# Nanobody substitutions against an MntA antitoxin

The target is a type VII toxin-antitoxin system MntA family adenylyltransferase antitoxin from Gammaproteobacteria.

Target sequence: MTSKQNDIIKQLKELAENNADIAVLWLYGSRAKGTEHENSDYDLAIAFKDFSLSNEDAYLRPNLLKLDIATALQYPEDKISVVDVNRAPVYLAFNIIETGVVLYTDGSNRFYTECNRVWSQLNYLQKENRLE

Starting nanobody, numbered sequentially: QVQLVESGGGLVQAGGSLRLSCAASRRTDSIYRMAWFRQAPGKEREFVAKILWVIGFTTYGDSVKGRFTISRDKGKNTVYLQMDSLKPEDTAVYYCAANLPADDYPAGVVFDYWGQGTQVTVSS

This is the structural model for those sequences.
Amino acid sequence: MTSKQNDIIKQLKELAENNADIAVLWLYGSRAKGTEHENSDYDLAIAFKDFSLSNEDAYLRPNLLKLDIATALQYPEDKISVVDVNRAPVYLAFNIIETGVVLYTDGSNRFYTECNRVWSQLNYLQKENRLE
Amino acid sequence: QVQLVESGGGLVQAGGSLRLSCAASRRTDSIYRMAWFRQAPGKEREFVAKILWVIGFTTYGDSVKGRFTISRDKGKNTVYLQMDSLKPEDTAVYYCAANLPADDYPAGVVFDYWGQGTQVTVSS
């Protein structure tokens, strides 16, 4: 990991710590696996706390957070990706928990409940595919 | 802080079996992954197996796939490595490793906590 990447990771942890709507922050993709190039994206996944948003607002929330992150880090927004783990496709969500790095948790059990939810959904999907 | 203590190493004949254990010093649900690595003299440390603690999903190194089984007992904060059909090439010091969510500077699959190792010797 480069000195610049270490600084960005530290800032991401601080950003999550100061955002009351973030329960868990993952880094995933090439930077989590150690296979990144200098131009690789920061692929971020969030378990959000607020489930009371309208569907439209929940849909927009990850992109709004991406813009906030880009501004705070003074980093190009097209090199940052943010997904809501509860709205991601099942195989992506499983890849996040299997290969990702947890940068922040809020101290709740949300990390564990997300792992169990994703695992259950993956097993259901795989069982359904076998019955086709 | 987590301390990892391995046990179960020893001398075994080729074709035999051995079971390693690794106990975490604290009872905690915060473990993300536990794994086994091994290192033979003059060789680099080799990945053997890992388990995602919460859900039990397992991954194996190619050299041990089909012969070794990793498992865990969440109540005892313990991971096991069942080693069957042992070969002289499996001779190594076996290390238990773990990482936790939100540790300082996790680097991909880098493990933050390591045991002291237990010797496994497979005689021909």

All structures and binding effects here are computed, and only experiments could confirm them.

Step 1. What follows from changing the binder's D to F at position 29, Y to M at position 32, L to F at position 52 and G to T at position 108? The set is computed to be highly unfavorable and is discarded. No reliable pose emerges, though methionine cannot reproduce Y32's hydrogen bond to the backbone of target I97.

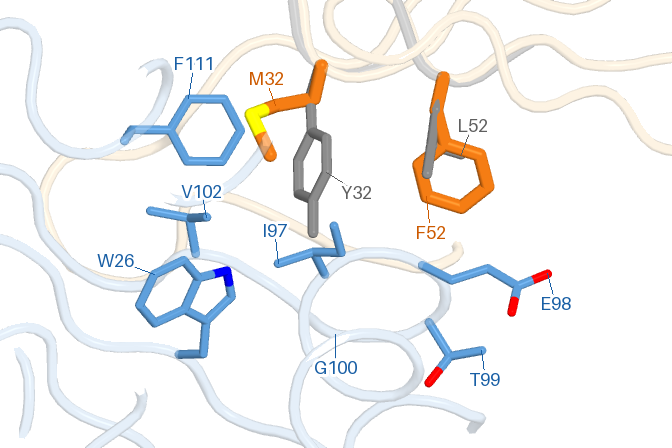
Y to M at position 32 and L to F at position 52 near target I97 and E98, with old side chains gray, new ones orange and target residues blue. The close-ups each come from a single predicted structure, whose polar contacts are dashed; the text follows the consensus of the predictions, so the two can differ.

Step 2. How do F to Y at position 57 and P to I at position 106 fare? They are expected to help and are kept. In CDR2, Y57 preserves the aromatic packing against target F94, E98 and W119. I106 makes no lasting contact, but neighboring Y105 now meets target V101 and L103, suggesting that CDR3 settles differently.

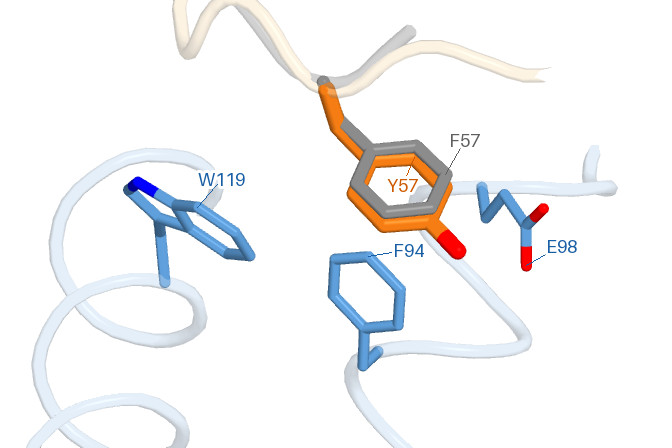
F to Y at position 57 beside target F94, E98 and W119.

Step 3. What about L to N at position 52, P to L at position 101 and A to G at position 102? This is expected to be a stronger binder and becomes the best design so far. N52 hydrogen-bonds to target E98, plausibly suiting that acid better than leucine, and L101 extends its packing to target Y112. G102 gives up alanine's contacts with target V102 and Y104.

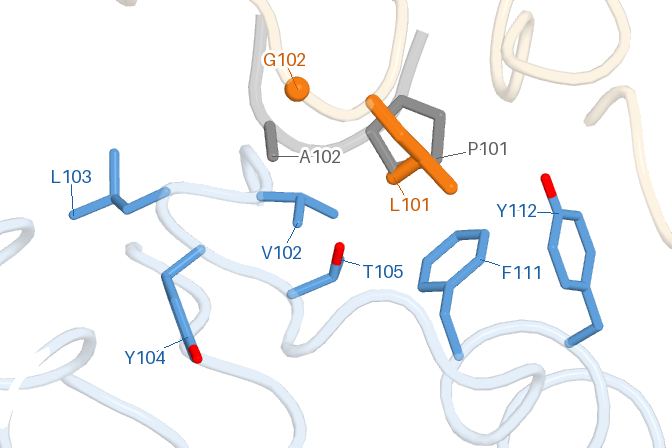
P to L at position 101 and A to G at position 102 near target V102 and Y112.

Step 4. What comes of Y to F at position 57, G to A at position 102, I to P at position 106 and A to P at position 107? They are expected to hurt and are dropped. F57 keeps its partners and A102 regains target Y104, but P107 loses a backbone hydrogen bond to target N6. Consecutive prolines may constrain CDR3.

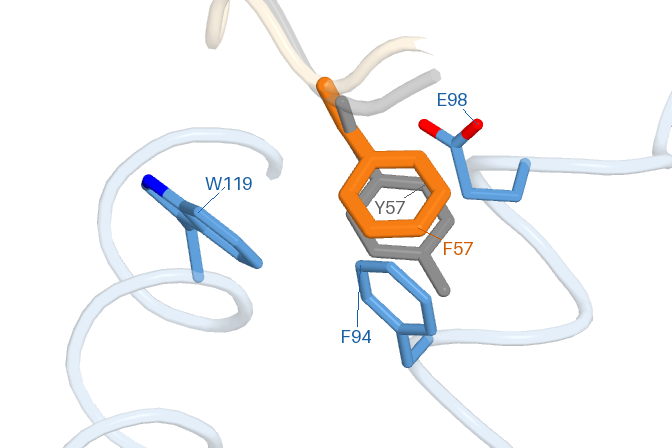
Y to F at position 57 beside target F94, E98 and W119.

Step 5. How does the binder respond to Y to E at position 32, N to R at position 99, L to P at position 101 and D to N at position 112? The combination is computed to be favorable and is carried forward. E32 retains tyrosine's contacts, P101 releases target Y112, and N112 has no steady partner. R99 now lies against target V101, both R99 and G102 bond to the backbone of target V102, and G102 also bonds to target K13. A better grip on this strand may explain the gain.

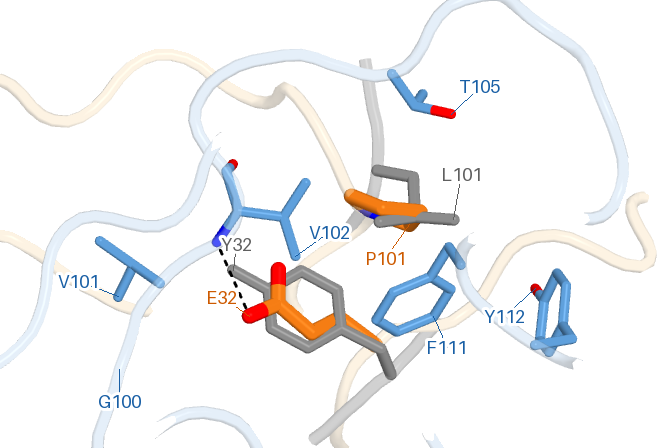
Y to E at position 32 and L to P at position 101 near target V102 and F111.

Step 6. What happens with D to Y at position 29, Y to L at position 57, P to S at position 101 and G to I at position 102? A much weaker binder is expected, so the step 5 design stays. L57 loses target E98, S101 only grazes target V102, and I102 lacks glycine's backbone bonds. R99's strand bond also disappears.

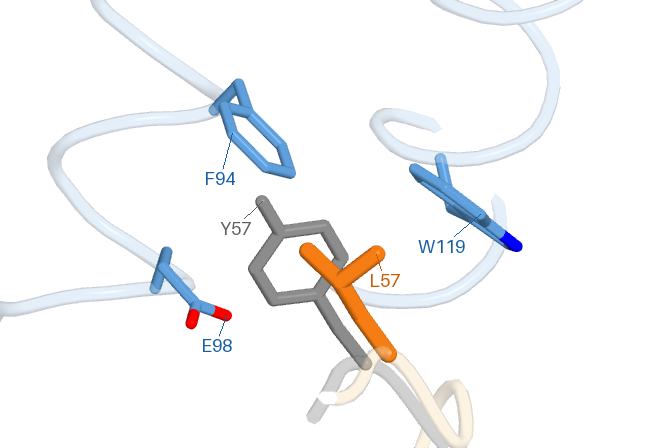
Y to L at position 57 beside target F94, E98 and W119.

Step 7. Do K to S at position 50, R to K at position 99 and D to F at position 104 help or hurt? They are expected to hurt greatly. The variant cannot be placed reliably, but phenylalanine cannot keep D104's salt bridge to target K13, and lysine may not match arginine's bonding geometry.

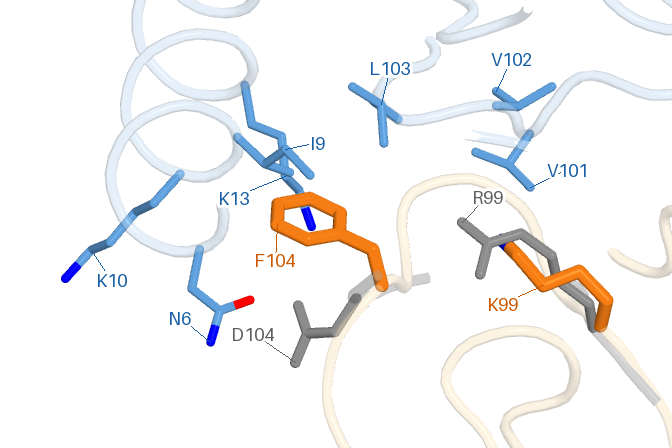
R to K at position 99 and D to F at position 104 near target K13 and V102.

Step 8. What is the effect of I to G at position 31, Y to F at position 57 and D to L at position 103? It is computed to be strongly unfavorable. F57 packs much as tyrosine does, but G31 loses a backbone bond to target Y112, and E32 and P101 slip off target F111. Glycine may loosen CDR1.

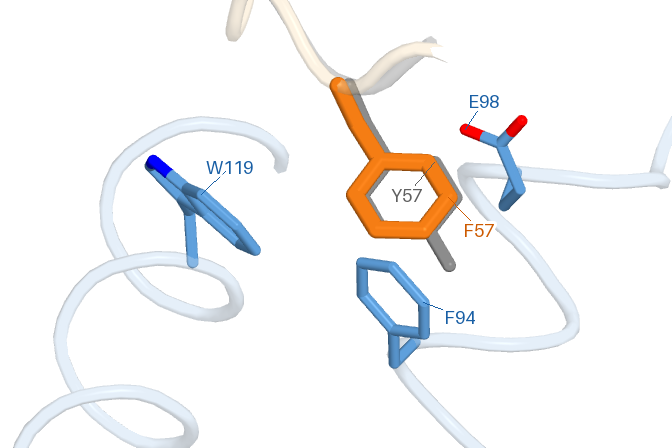
Y to F at position 57 with target F94, E98 and W119.

Step 9. Where do D to F at position 29, G to M at position 102, G to L at position 108 and V to I at position 110 lead? The result is expected to be a far weaker binder. L108 reaches target L27, but M102 loses backbone pairing with target V102, and I110 trades target V101 for K33. New packing apparently cannot replace the strand contacts.

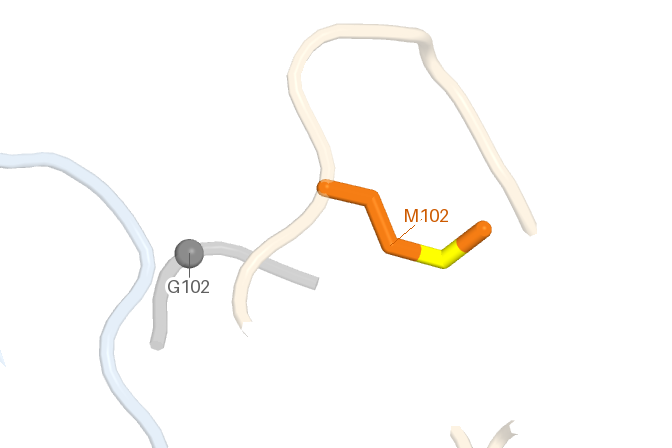
G to M at position 102, with no target residue near enough to draw.

Step 10. How about S to T at position 30, Y to W at position 57, G to N at position 102 and Y to N at position 105? These substitutions are expected to hurt badly. W57 keeps its partners, but neither asparagine holds the target. G102's backbone bonds vanish, as does Y105's packing against target I9, L27 and V101, a hydrophobic patch probably ill suited to a small amide.

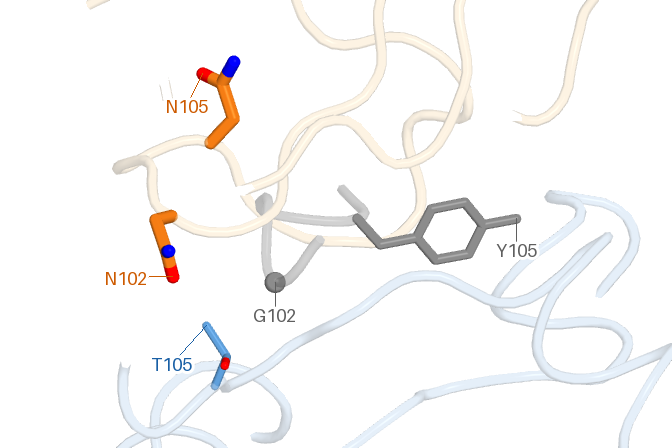
Y to N at position 105 and G to N at position 102, with target T105.

Step 11. What results from I to N at position 31, R to Q at position 33, N to K at position 52 and A to K at position 107? The set is computed to be very unfavorable. K107 gains a salt bridge to target E36, but hydrogen bonds from binder positions 31, 33, 52 and 107 to target Y112, G100, E98 and N6, respectively, are lost, which likely outweighs it.

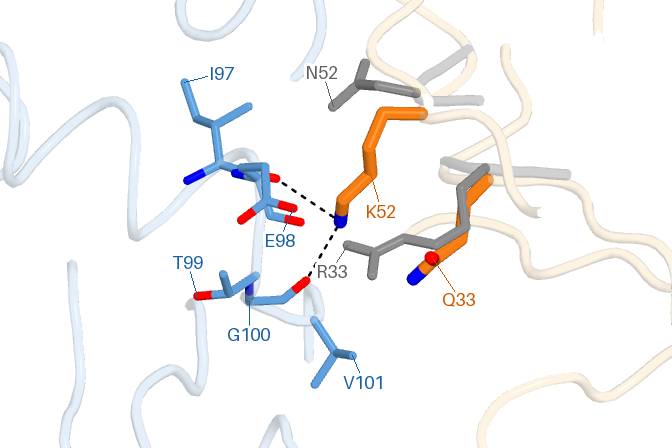
N to K at position 52 and R to Q at position 33 near target E98 and G100.

Step 12. How do I to L at position 31, Y to N at position 57, G to K at position 102 and A to W at position 107 perform? The variant is expected to be a much weaker binder. Without a dependable pose the cause is uncertain, though removing the ring beside target F94 and W119 may contribute.

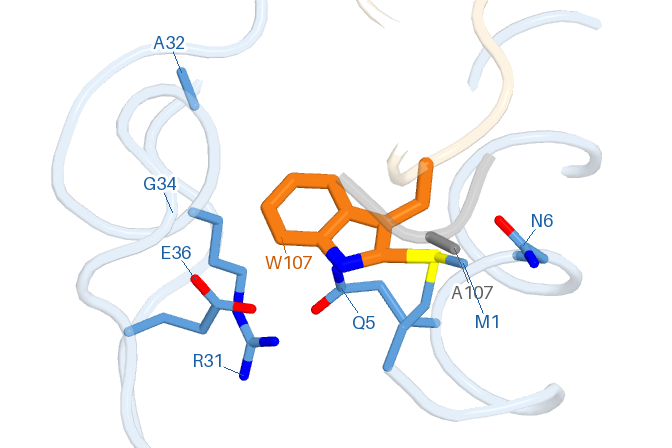
A to W at position 107 near target Q5, N6 and E36.

Step 13. What if E to Y at position 32 joins I to P at position 106? The pair is expected to hurt severely. Both restore starting residues, so their value seems to depend on the surrounding sequence. No trustworthy pose is available to explain the loss.

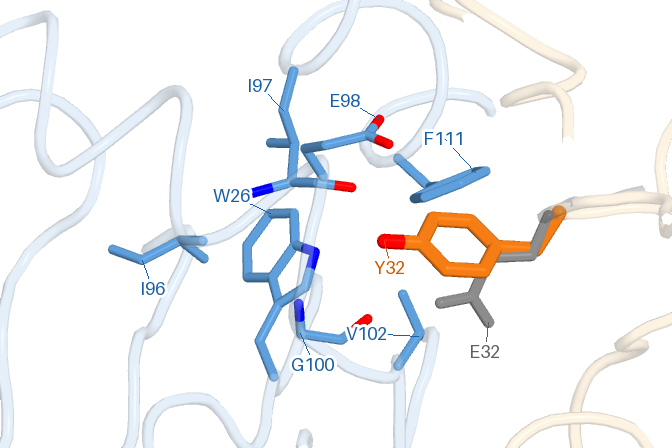
E to Y at position 32 near target V102 and F111.

Step 14. What do V to A at position 54, D to E at position 104 and Y to F at position 105 do? Predicted binding is about unchanged, and the best design so far remains that of step 5. A54 loses target F111 and E104 loses the bridge to target K13, while F105 keeps the hydrophobic packing without tyrosine's hydrogen bonds. A new salt bridge from binder R33 to target E98 may compensate.

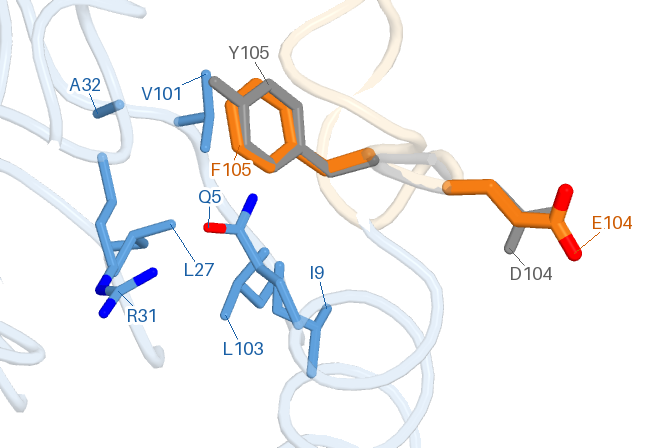
Y to F at position 105 and D to E at position 104, with target I9, L27 and V101.

Step 15. How do G to A at position 102, A to P at position 107 and V to I at position 110 turn out? Together they are computed to be highly unfavorable. A102 loses backbone pairing with target V102, P107 loses the bond to target N6, and I110 leaves target V101. Even modest changes may displace CDR3.

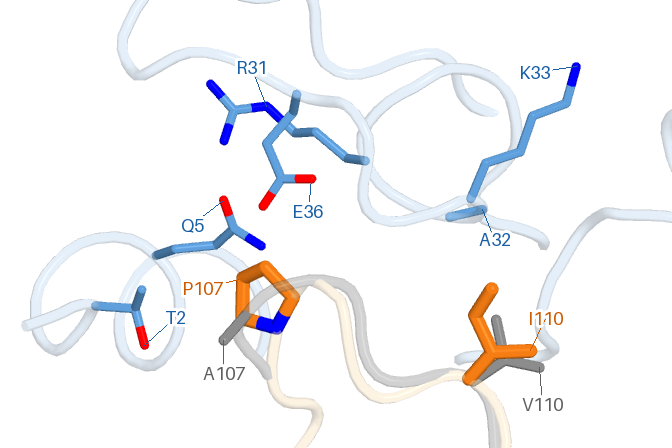
A to P at position 107 and V to I at position 110 near target Q5 and K33.

Step 16. What follows from E to L at position 32, N to V at position 52 and Y to K at position 57? A far weaker binder is expected. Its placement is unresolved, but leucine and valine lack hydrogen-bonding side chains, and lysine offers no ring to target F94 and W119.

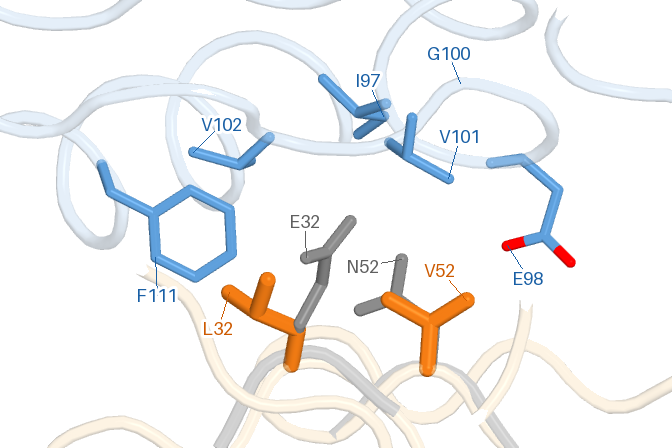
E to L at position 32 and N to V at position 52 near target E98 and V102.

The best design overall comes from step 5 and includes the substitutions retained from steps 2 and 3. It has a confidently modelled interface and is expected to be a much stronger binder than the start.

Final sequence: QVQLVESGGGLVQAGGSLRLSCAASRRTDSIERMAWFRQAPGKEREFVAKINWVIGYTTYGDSVKGRFTISRDKGKNTVYLQMDSLKPEDTAVYYCAARLPGDDYIAGVVFNYWGQGTQVTVSS

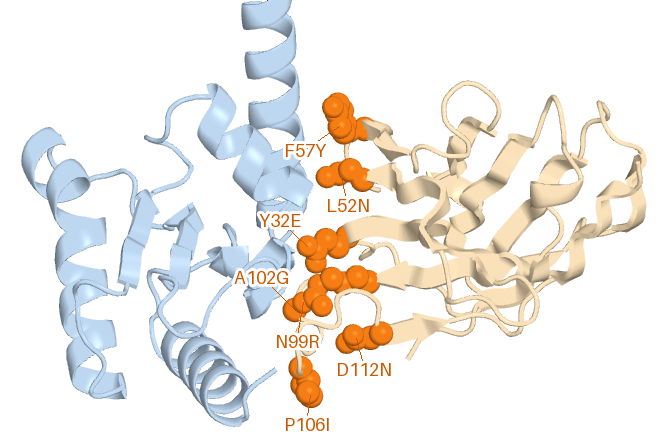
The final complex, with the target pale blue, the binder pale orange and side chains that differ from the start as orange spheres.

The predictions favor a binder that hydrogen-bonds to the target's backbone from I97 to V102, using polar side chains at E32, R33, N52 and R99 and the backbone of G102. They also favor nonpolar packing around those bonds: binder V54, I55 and P101 along the target helix spanning F111 to W119, tyrosine at 57 against target F94 and W119, and an aromatic ring at 105 against target I9, L27 and V101. Binder Y105's hydroxyl and D104's salt bridge appear dispensable.

They disfavor replacing binder G102 or Y57, putting proline or a large residue at 107, and disturbing the backbone bond from binder I31 to target Y112. Because every step combines substitutions, these preferences for individual positions remain inferences.